The starting design is an antibody Fv modelled against a DUF2007 domain-containing protein from Robertkochia. All structures and effects on binding described here come from computation, not experiment.

Target: MSEASYEHLFTGSEVKVILLKEHLKKFDIIPVTRNESESGRVAGFAPAVFNQIQVFVHKDELEKSRAVLENLQHELDNLPQE

Starting design: VH: QVQLKQSDAELVKPGASVKISCKASGYDFDYYALHWVKQKPEQGLDWIGYIWAGADTLKYNEKFKDKVTLTADKSSSTASMHLNSLTSEDSAVYFCKRDGGKFDYWGQGTTLTVSS VL: DILMTQSHKFMSTSVGDRVSITCKASQDVRNRLAWYQQKPGRSPKVLIYSASERATGVPDRFTGSGSGTDFTLTISNVQSEDLTDYFCQQYYSLPLTFGVGTKLELK

Co-folded model of the target and the binder:
């Protein structure tokens, strides 16, 4: 199974990704997740944005996965900020 | 190819109940929430709620929760809206719609007339 | 509930003109804003989603702009078929809410 066959679907906090993965599983879609490295904050004291998780799905599941994401978007938008 | 076909116009008496249906074709019914919208002349559009059959999720606008019950039958790809205790205020065109972002799919509308 | 306000119920224009229809949300809705066109006796049709993204098949004379609370639908080179109703709708938070609409009519 080629990694070139996977497409980016979503990037967000752990809480948002958990909710998204729960819904994708209801449709037998199992995404691949990847933690982004610690945010690209330059040296200094600005707050870092941690724990952004990238979600990828197989290209054959992308349209359906986008549908799930779109239907869920209002819940994702209204989850607590982390 | 995506199509949402709604049931025919209804003329009913106050106090009655009615069921409006929306049959989906051309896509996998379970993957998309199906929304219901009420339109009265001169008053614009009110969102009633949605049913997302594949996720077992129902959401109602609070103003309709005692008026409306939403159901779906996955095997026939059909969503239904039941309205109870009808009054003249329920006279409107009712639409089902599928969310789709850059694609937009609405049923043709079902006119409900509540007349004494 | 997030109130969507379209300040003009009617706007007059001429074929060939440029017109802008405004919509204001009572709270920040990010870019979760759609514009619909509706012709008499017909179902609404989405023109713009995500505040500025043109839906499939929509002519490029329709453009959306804005974010947060202030949104604009601009129609350049108005055609006679554009003289109809336009609604904004937020999909940031439930309940989903619509503006009351702006009717674009011949000057």
């Amino acid at each position: 199974m080629s990694e070139a066959s996977y497409e980016h679907l979503f990037t967000g906090s752990e809480v948002k990704v958990i909710l998204l993965k729960e819904h994708l599983k209801k449709f037998d879609i199992i995404p691949v997740t990847r933690n982004e490295s610690e945010s690209g904050r330059v040296a200094g004291f600005a707050p870092a944005v941690f724990n952004q998780i990238q979600v990828f799905v197989h290209k054959d599941e992308l349209e359906k996965s986008r549908a799930v994401l779109e239907n869920l978007q209002h819940e994702l938008d209204n989850l607590p900020q982390e | 190819q995506v199509q949402l076909k709604q049931s025919d116009a209804e003329l009913v008496k106050p106090g009655a109940s009615v069921k409006i249906s929306c049959k989906a074709s051309g896509y996998d019914f379970d993957y998309y929430a199906l929304h219901w919208v009420k339109q009265k002349p001169e008053q614009g559009l009110d969102w009633i709620g949605y049913i997302w059959a594949g996720a077992d999720t129902l959401k109602y606008n609070e103003k309709f929760k005692d008026k409306v019950t939403l159901t779906a039958d996955k095997s026939s790809s059909t969503a239904s809206m039941h309205l109870n205790s009808l009054t003249s205020e329920d006279s409107a065109v009712y639409f089902c719609k599928r969310d789709g972002g850059k694609f937009d799919y609405w049923g043709q509308g079902t006119t409900l007339t509540v007349s004494s | 509930d997030i109130l969507m306000t379209q300040s003009h119920k009617f706007m007059s224009t001429s074929v060939g003109d440029r017109v802008s229809i405004t919509c204001k949300a009572s709270q920040d809705v990010r870019n979760r804003l759609a514009w619909y066109q509706q012709k008499p006796g017909r179902s609404p049709k989405v023109l713009i989603y995500s505040a500025s993204e043109r839906a499939t098949g929509v002519p490029d004379r329709f453009t959306g702009s804005g974010s947060g609370t202030d949104f604009t639908l601009t129609i350049s080179n108005v055609q006679s078929e554009d003289l109809t109703d336009y609604f904004c709708q937020q999909y940031y938070s439930l309940p989903l809410t619509f503006g009351v609409g702006t009717k674009l009519e011949l000057k």

Numbering is sequential along each chain. The Fv sits on a largely helical surface of the target. Heavy Trp52 lies against target His23, Phe27, Val68, Asn71 and Leu72, while heavy Tyr31, Tyr32 and Ala33 cover neighbouring residues. Further along, heavy Tyr50 and light Leu94 meet target His74, and salt bridges join heavy Lys59 to target Glu75 and light Arg32 to target Asp77.

Each mutant is compared with the parent sequence, the best design so far, and its changes are kept only if it outranks that parent.

## Light R30V

Light Arg30, in CDR-L1, only grazes target Gln81. With R30V, the ranking is essentially unchanged. Valine makes no lasting contact, and the arginine apparently had little to give up in this pose.

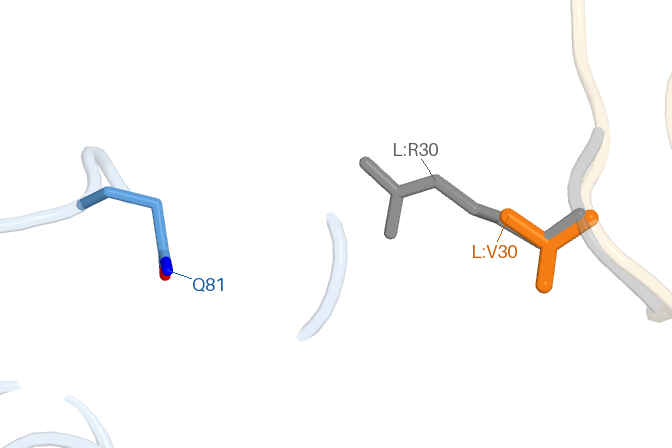
Light R30V near target Gln81, with the old side chain in gray, the new one in orange and the target in blue. Here and below, any dashes link polar atoms that lie close in one sampled model; the text goes by what most predictions agree on, which may be fewer bonds.

## Heavy Y31W + Y50R

Heavy Tyr31, in CDR-H1, rests on target Phe27 and Lys64, hydrogen-bonds to the Phe27 backbone, and bonds through its own backbone to target Asn71. Heavy Tyr50, in CDR-H2, lies against target His74 and hydrogen-bonds to it. Y31W + Y50R ranks far lower.

Tryptophan extends the packing to target Ile29 and Val68 but makes neither hydrogen bond. Arginine leaves His74 for the Asn71 backbone and a salt bridge with target Glu75, which heavy Lys59 loses. Heavy Ala33 trades packing on Asn71 for a backbone hydrogen bond. The new contacts seem a poor exchange, though neither change can be blamed individually.

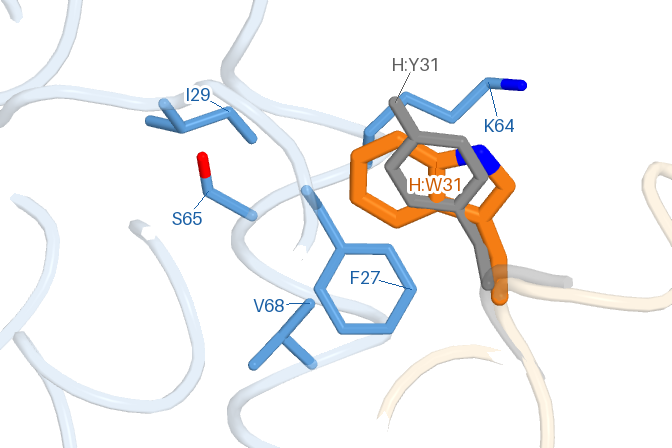
Heavy Y31W among target Phe27, Ile29, Lys64, Ser65 and Val68.

## Heavy Y50T

Y50T alone replaces the ring and hydroxyl that engage target His74. The modelled interface deteriorates sharply, and no reliable pose emerges. Threonine also has a hydroxyl, but is probably too short to reach the histidine.

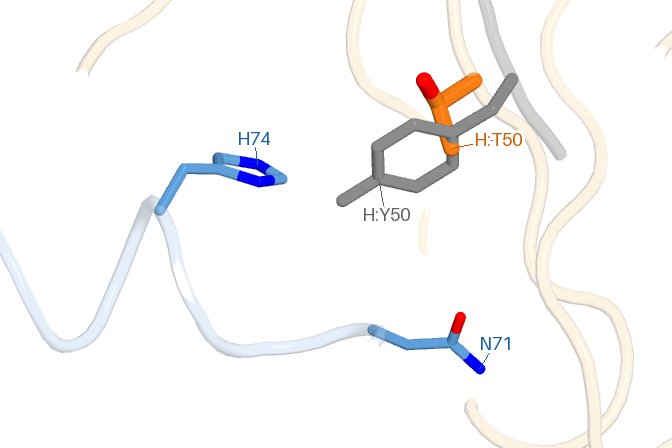
Heavy Y50T beside target Asn71 and His74.

## Heavy Y31R + light Y92H

Heavy Y31R removes the ring lying on target Phe27 and Lys64. Light Y92H alters a CDR-L3 tyrosine that rests on target Asp77 and forms a backbone hydrogen bond to target Asn78. Together they rank much worse, leaving the binding mode uncertain. Arginine could be repelled by Lys64 and histidine offers a smaller ring, but their effects cannot be separated.

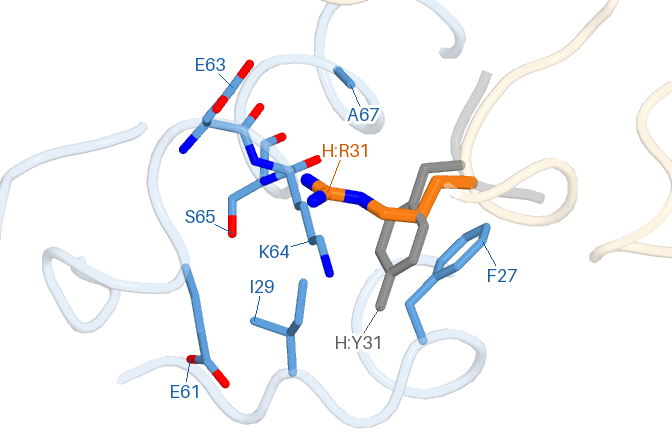
Heavy Y31R, overlaid on the parent pose, near target Phe27, Ile29, Lys64 and Ala67.

## Heavy G54D

Heavy Gly54, in CDR-H2, makes marginal contact with target Lys26 and Phe27. G54D is predicted to destabilize the complex severely, and the model finds no convincing placement. Although a nearby lysine might seem to invite an acid, the loop may need glycine's flexibility or lack room for a side chain.

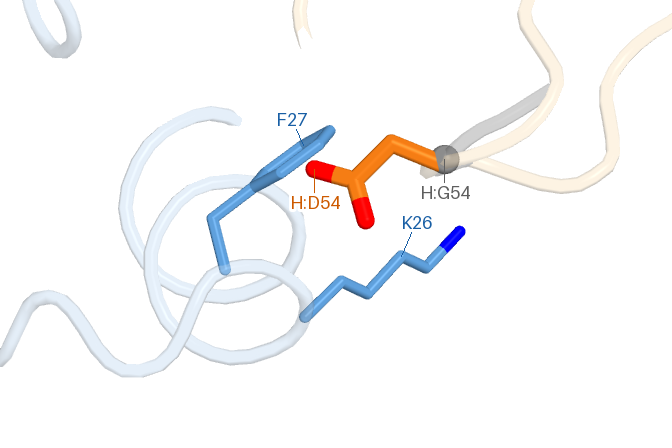
Heavy G54D, overlaid on the parent pose, beside target Lys26 and Phe27.

## Heavy G101I + K102E

In CDR-H3, heavy Gly101 brushes target Glu70, and heavy Lys102 has no stable partner. Computed binding goes down with G101I + K102E.

Isoleucine gains a backbone hydrogen bond to Glu70, while the glutamate stays unengaged. At target Asn71, heavy Asp99 gains packing and heavy Ala33 swaps packing for a backbone hydrogen bond. Heavy Tyr50 loses its hydrogen bond to target His74, which may explain the decline, whichever change causes it.

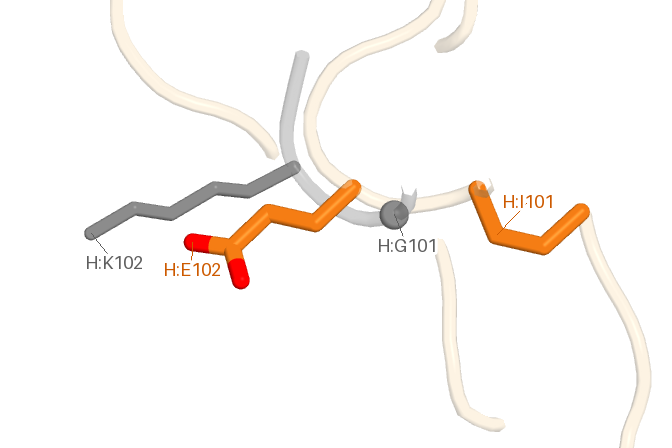
Heavy G101I + K102E, with the parent overlaid on the new pose and no target residue close enough to draw.

## Heavy G101D

G101D puts an acid in place of the glycine bordering target Glu70. This mutant ranks far below the parent sequence and has no dependable pose. Charge repulsion is a plausible cause, perhaps compounded by the loss of glycine's flexibility.

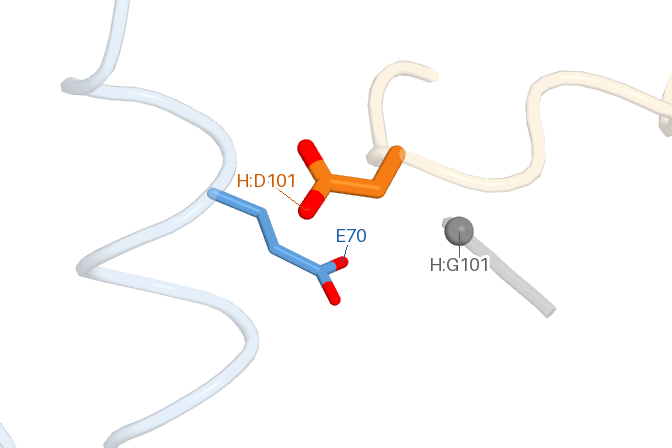
Heavy G101D next to target Glu70.

## Heavy Y31D

Y31D substitutes a short acid for the tyrosine covering target Phe27 and Lys64. Computed binding drops steeply, and the Fv cannot be placed with confidence. Any attraction to the lysine seems insufficient to replace a broad aromatic contact.

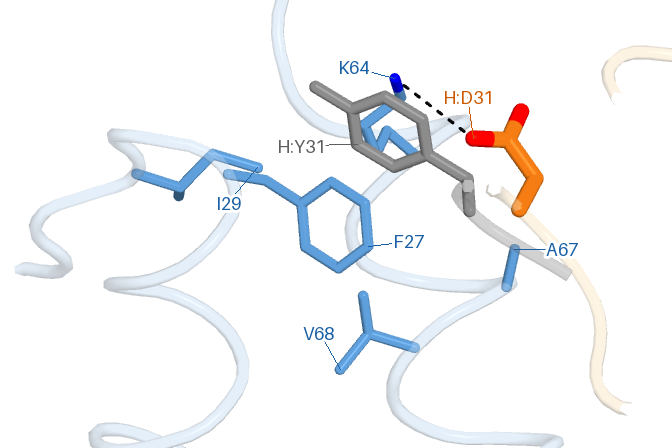
Heavy Y31D among target Phe27, Ile29, Lys64, Ala67 and Val68.

## Heavy W52V + light Y92K

Heavy Trp52, in CDR-H2, spans target His23, Phe27, Val68, Asn71 and Leu72, and light Tyr92 contacts target Asp77 and Asn78. W52V + Y92K makes the modelled interface deteriorate badly, with no trustworthy pose. Valine is unlikely to fill the largely hydrophobic space an indole occupies, although the lysine may share responsibility.

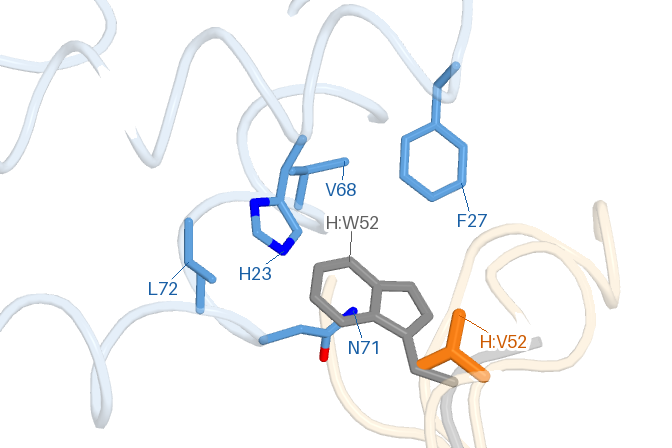
Heavy W52V, overlaid on the parent pose, facing target His23, Phe27, Val68, Asn71 and Leu72.

## Heavy A55W

Heavy Ala55, in CDR-H2, hydrogen-bonds through its backbone to target Lys26. A55W ranks much lower and yields no settled arrangement. The backbone bond holds this loop close to the target, so tryptophan probably has too little room.

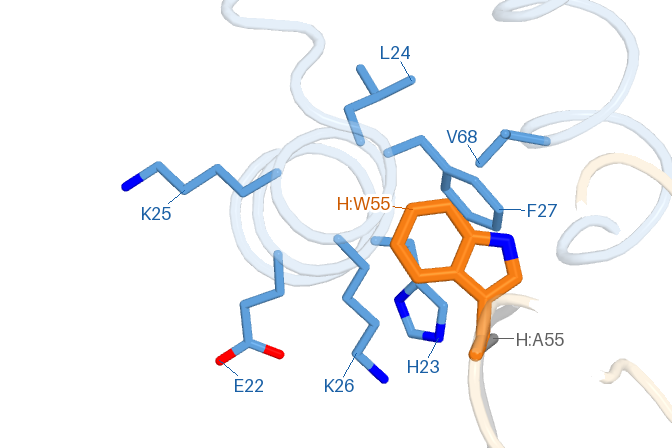
Heavy A55W, overlaid on the parent pose, near target Glu22, His23, Lys26 and Phe27.

## Heavy Y50A

Y50A reduces the tyrosine that engages target His74 to a methyl group. The change is predicted to destabilize the complex greatly, and the pose becomes unreliable. As with threonine, a short side chain presumably supplies neither the packing nor the hydrogen bond.

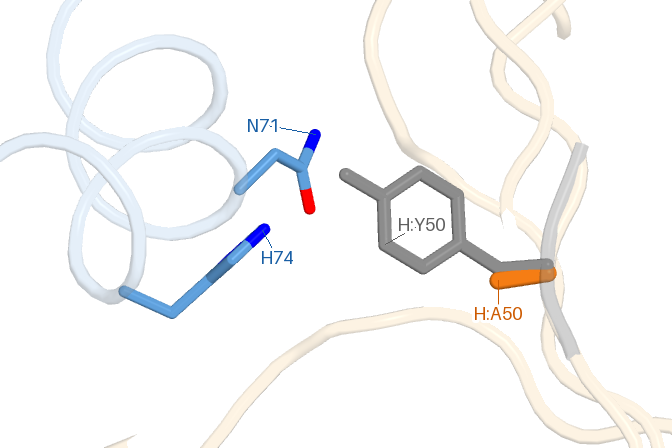
Heavy Y50A, overlaid on the parent pose, beside target Asn71 and His74.

## Heavy D99S + light L94F

Heavy Asp99, in CDR-H3, has only a glancing contact with target Asn71, while light Leu94, in CDR-L3, sits against target His74. D99S + L94F ranks far worse. No credible pose is available to explain why. Phenylalanine might crowd His74, but serine could equally disturb the heavy-chain loop.

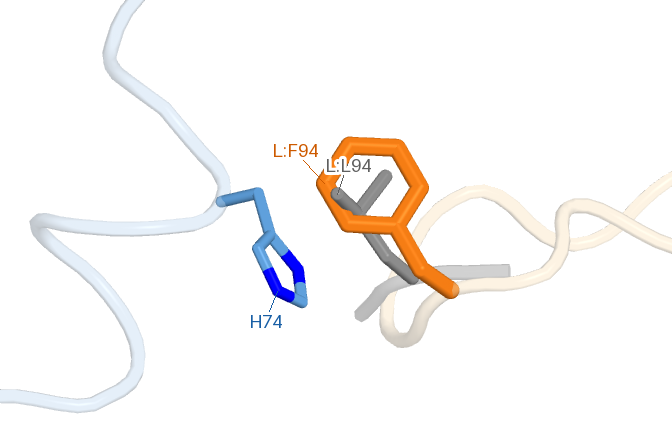
Light L94F next to target His74.

## Light L94I

L94I exchanges the leucine on target His74 for its isomer. Computed binding holds roughly level. Isoleucine keeps the same contact, suggesting that either aliphatic shape serves at this size.

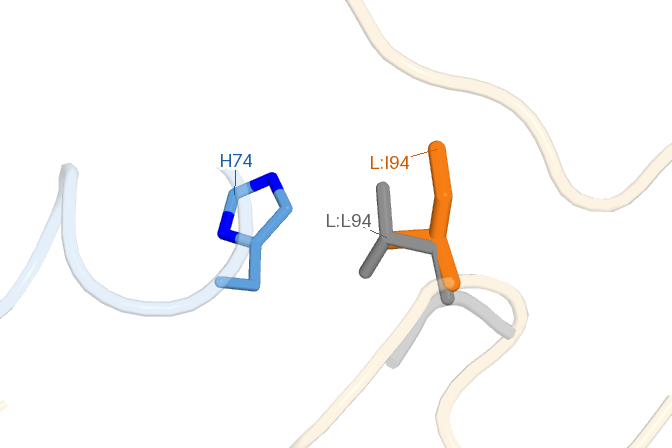
Light L94I next to target His74.

## Heavy D99H

D99H replaces the aspartate at the fringe of target Asn71. The modelled interface improves, and this mutant becomes the parent sequence. Histidine packs against target Glu70. The gain likely reflects both this new contact and the removal of a negative charge near the glutamate.

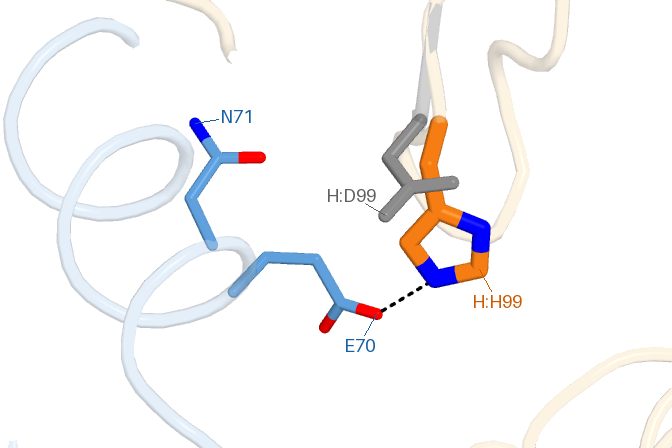
Heavy D99H beside target Glu70 and Asn71.

## Heavy Y50F

Y50F removes only the hydroxyl from the tyrosine bonded to target His74. It ranks lower than the new parent. The ring still lies on the histidine, but the hydrogen bond is gone, as is the salt bridge between heavy Lys59 and target Glu75. With the threonine and alanine results, this suggests that the ring secures the pose and the hydroxyl adds to it.

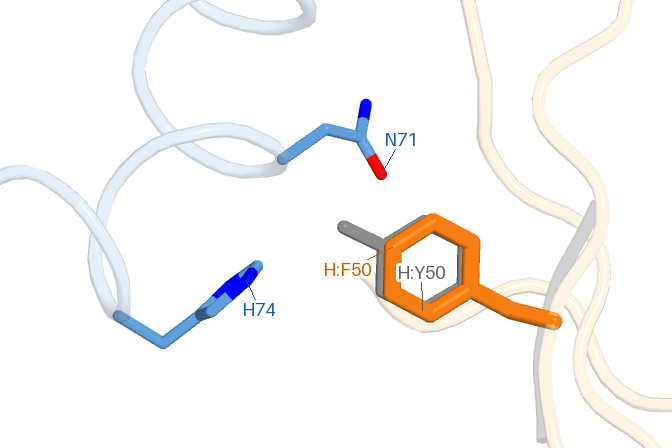
Heavy Y50F beside target Asn71 and His74.

## Light Y92P

Light Tyr92 meets target Asp77 with its side chain and target Asn78 with its backbone. With Y92P, computed binding goes down. Proline still touches Asp77, but the hydrogen bond to Asn78 disappears, probably because its ring constrains the backbone and shifts the loop.

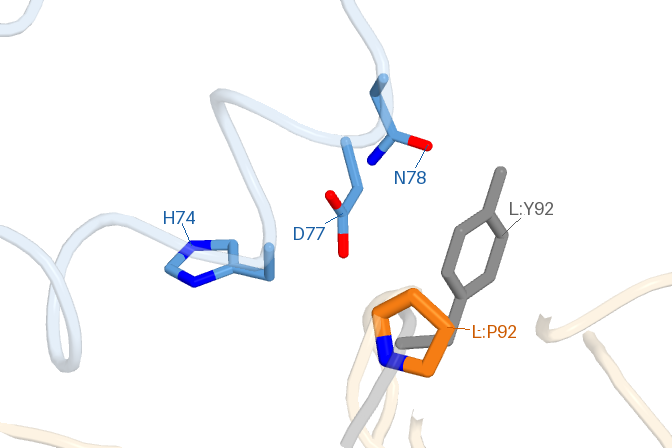
Light Y92P near target His74, Asp77 and Asn78.

## Heavy Y31F + light Y92F

Heavy Y31F and light Y92F each remove a hydroxyl. In the current parent, heavy Tyr31 rests on target Phe27 and Lys64 and bonds through its backbone to target Asn71, but no longer bonds to the Phe27 backbone. Light Tyr92 still contacts target Asp77 and Asn78. The pair ranks about level with the parent and is not kept. Both phenylalanines preserve these contacts, so neither hydroxyl appears necessary.

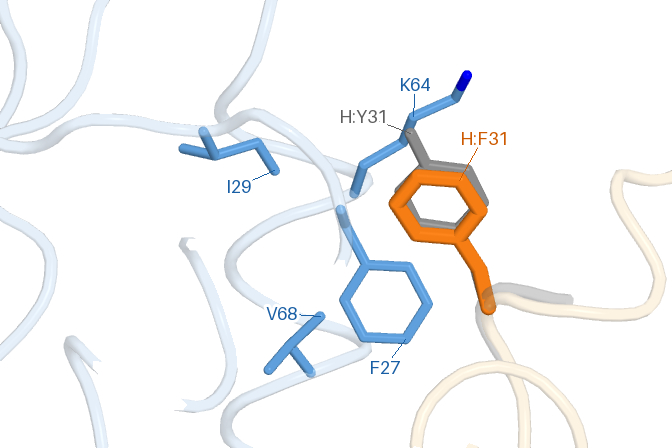
Heavy Y31F among target Phe27, Ile29, Lys64 and Val68.

## Heavy D30K + light Y92F

Heavy D30K reverses the charge of a CDR-H1 residue that skims target Phe27, and light Y92F again alters the tyrosine at target Asp77 and Asn78. This combination ranks higher, and both changes are kept.

The lysine remains peripheral, while the phenylalanine retains the earlier contacts and adds packing on Asn78. Elsewhere, heavy Phe103 settles onto target Arg66 and Ala67, although heavy Lys102 comes near the like-charged Arg66. The extra packing may account for the gain. Neither change is tested alone, and the contacts do not reveal what the new lysine contributes.

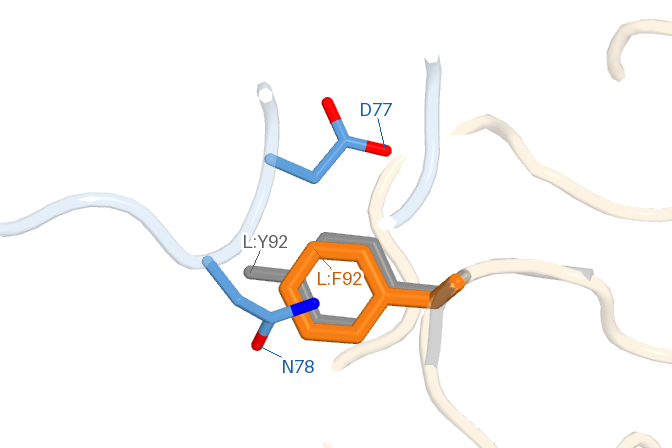
Light Y92F beside target Asp77 and Asn78.

## The final design and the target's preferences

The best design carries heavy D30K + D99H + light Y92F. It ranks far higher than the start, and its interface is predicted with confidence.

Final design: VH: QVQLKQSDAELVKPGASVKISCKASGYDFKYYALHWVKQKPEQGLDWIGYIWAGADTLKYNEKFKDKVTLTADKSSSTASMHLNSLTSEDSAVYFCKRHGGKFDYWGQGTTLTVSS VL: DILMTQSHKFMSTSVGDRVSITCKASQDVRNRLAWYQQKPGRSPKVLIYSASERATGVPDRFTGSGSGTDFTLTISNVQSEDLTDYFCQQYFSLPLTFGVGTKLELK

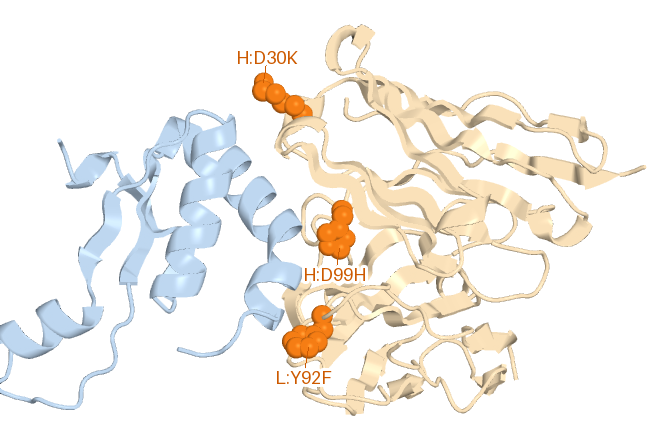
The whole final complex, with the target in pale blue, the binder in pale orange and side chains differing from the start as orange spheres.

The predictions favor an interface built on aromatic side chains. Heavy position 50 does best with tyrosine, offering both ring and hydroxyl to target His74, with leucine or isoleucine alongside at light 94. Heavy 31 suits tyrosine or phenylalanine over target Phe27 and Lys64. Heavy Trp52 makes the broadest contact, although its replacement is tested only in a pair. Light 92 suits tyrosine or phenylalanine on target Asp77, with a backbone free to bond to target Asn78.

Near target Glu70, histidine is preferred to aspartate at heavy 99, and heavy Phe103 adds packing on target Arg66, Ala67 and Glu70. Positive side chains complement the other acids, with heavy Lys59 at target Glu75 and light Arg30 and Arg32 at target Asp77. The final model also leaves two like-charge approaches, heavy Lys102 to target Arg66 and light Arg30 to target Lys16.

The predictions disfavor aspartate at heavy 31, 54 and 101, a bulky residue at heavy 55, short side chains at heavy 50, and proline at light 92. Heavy Gly54, Ala55 and Gly101 are best left small, since every mutant that enlarges one of them ranks lower.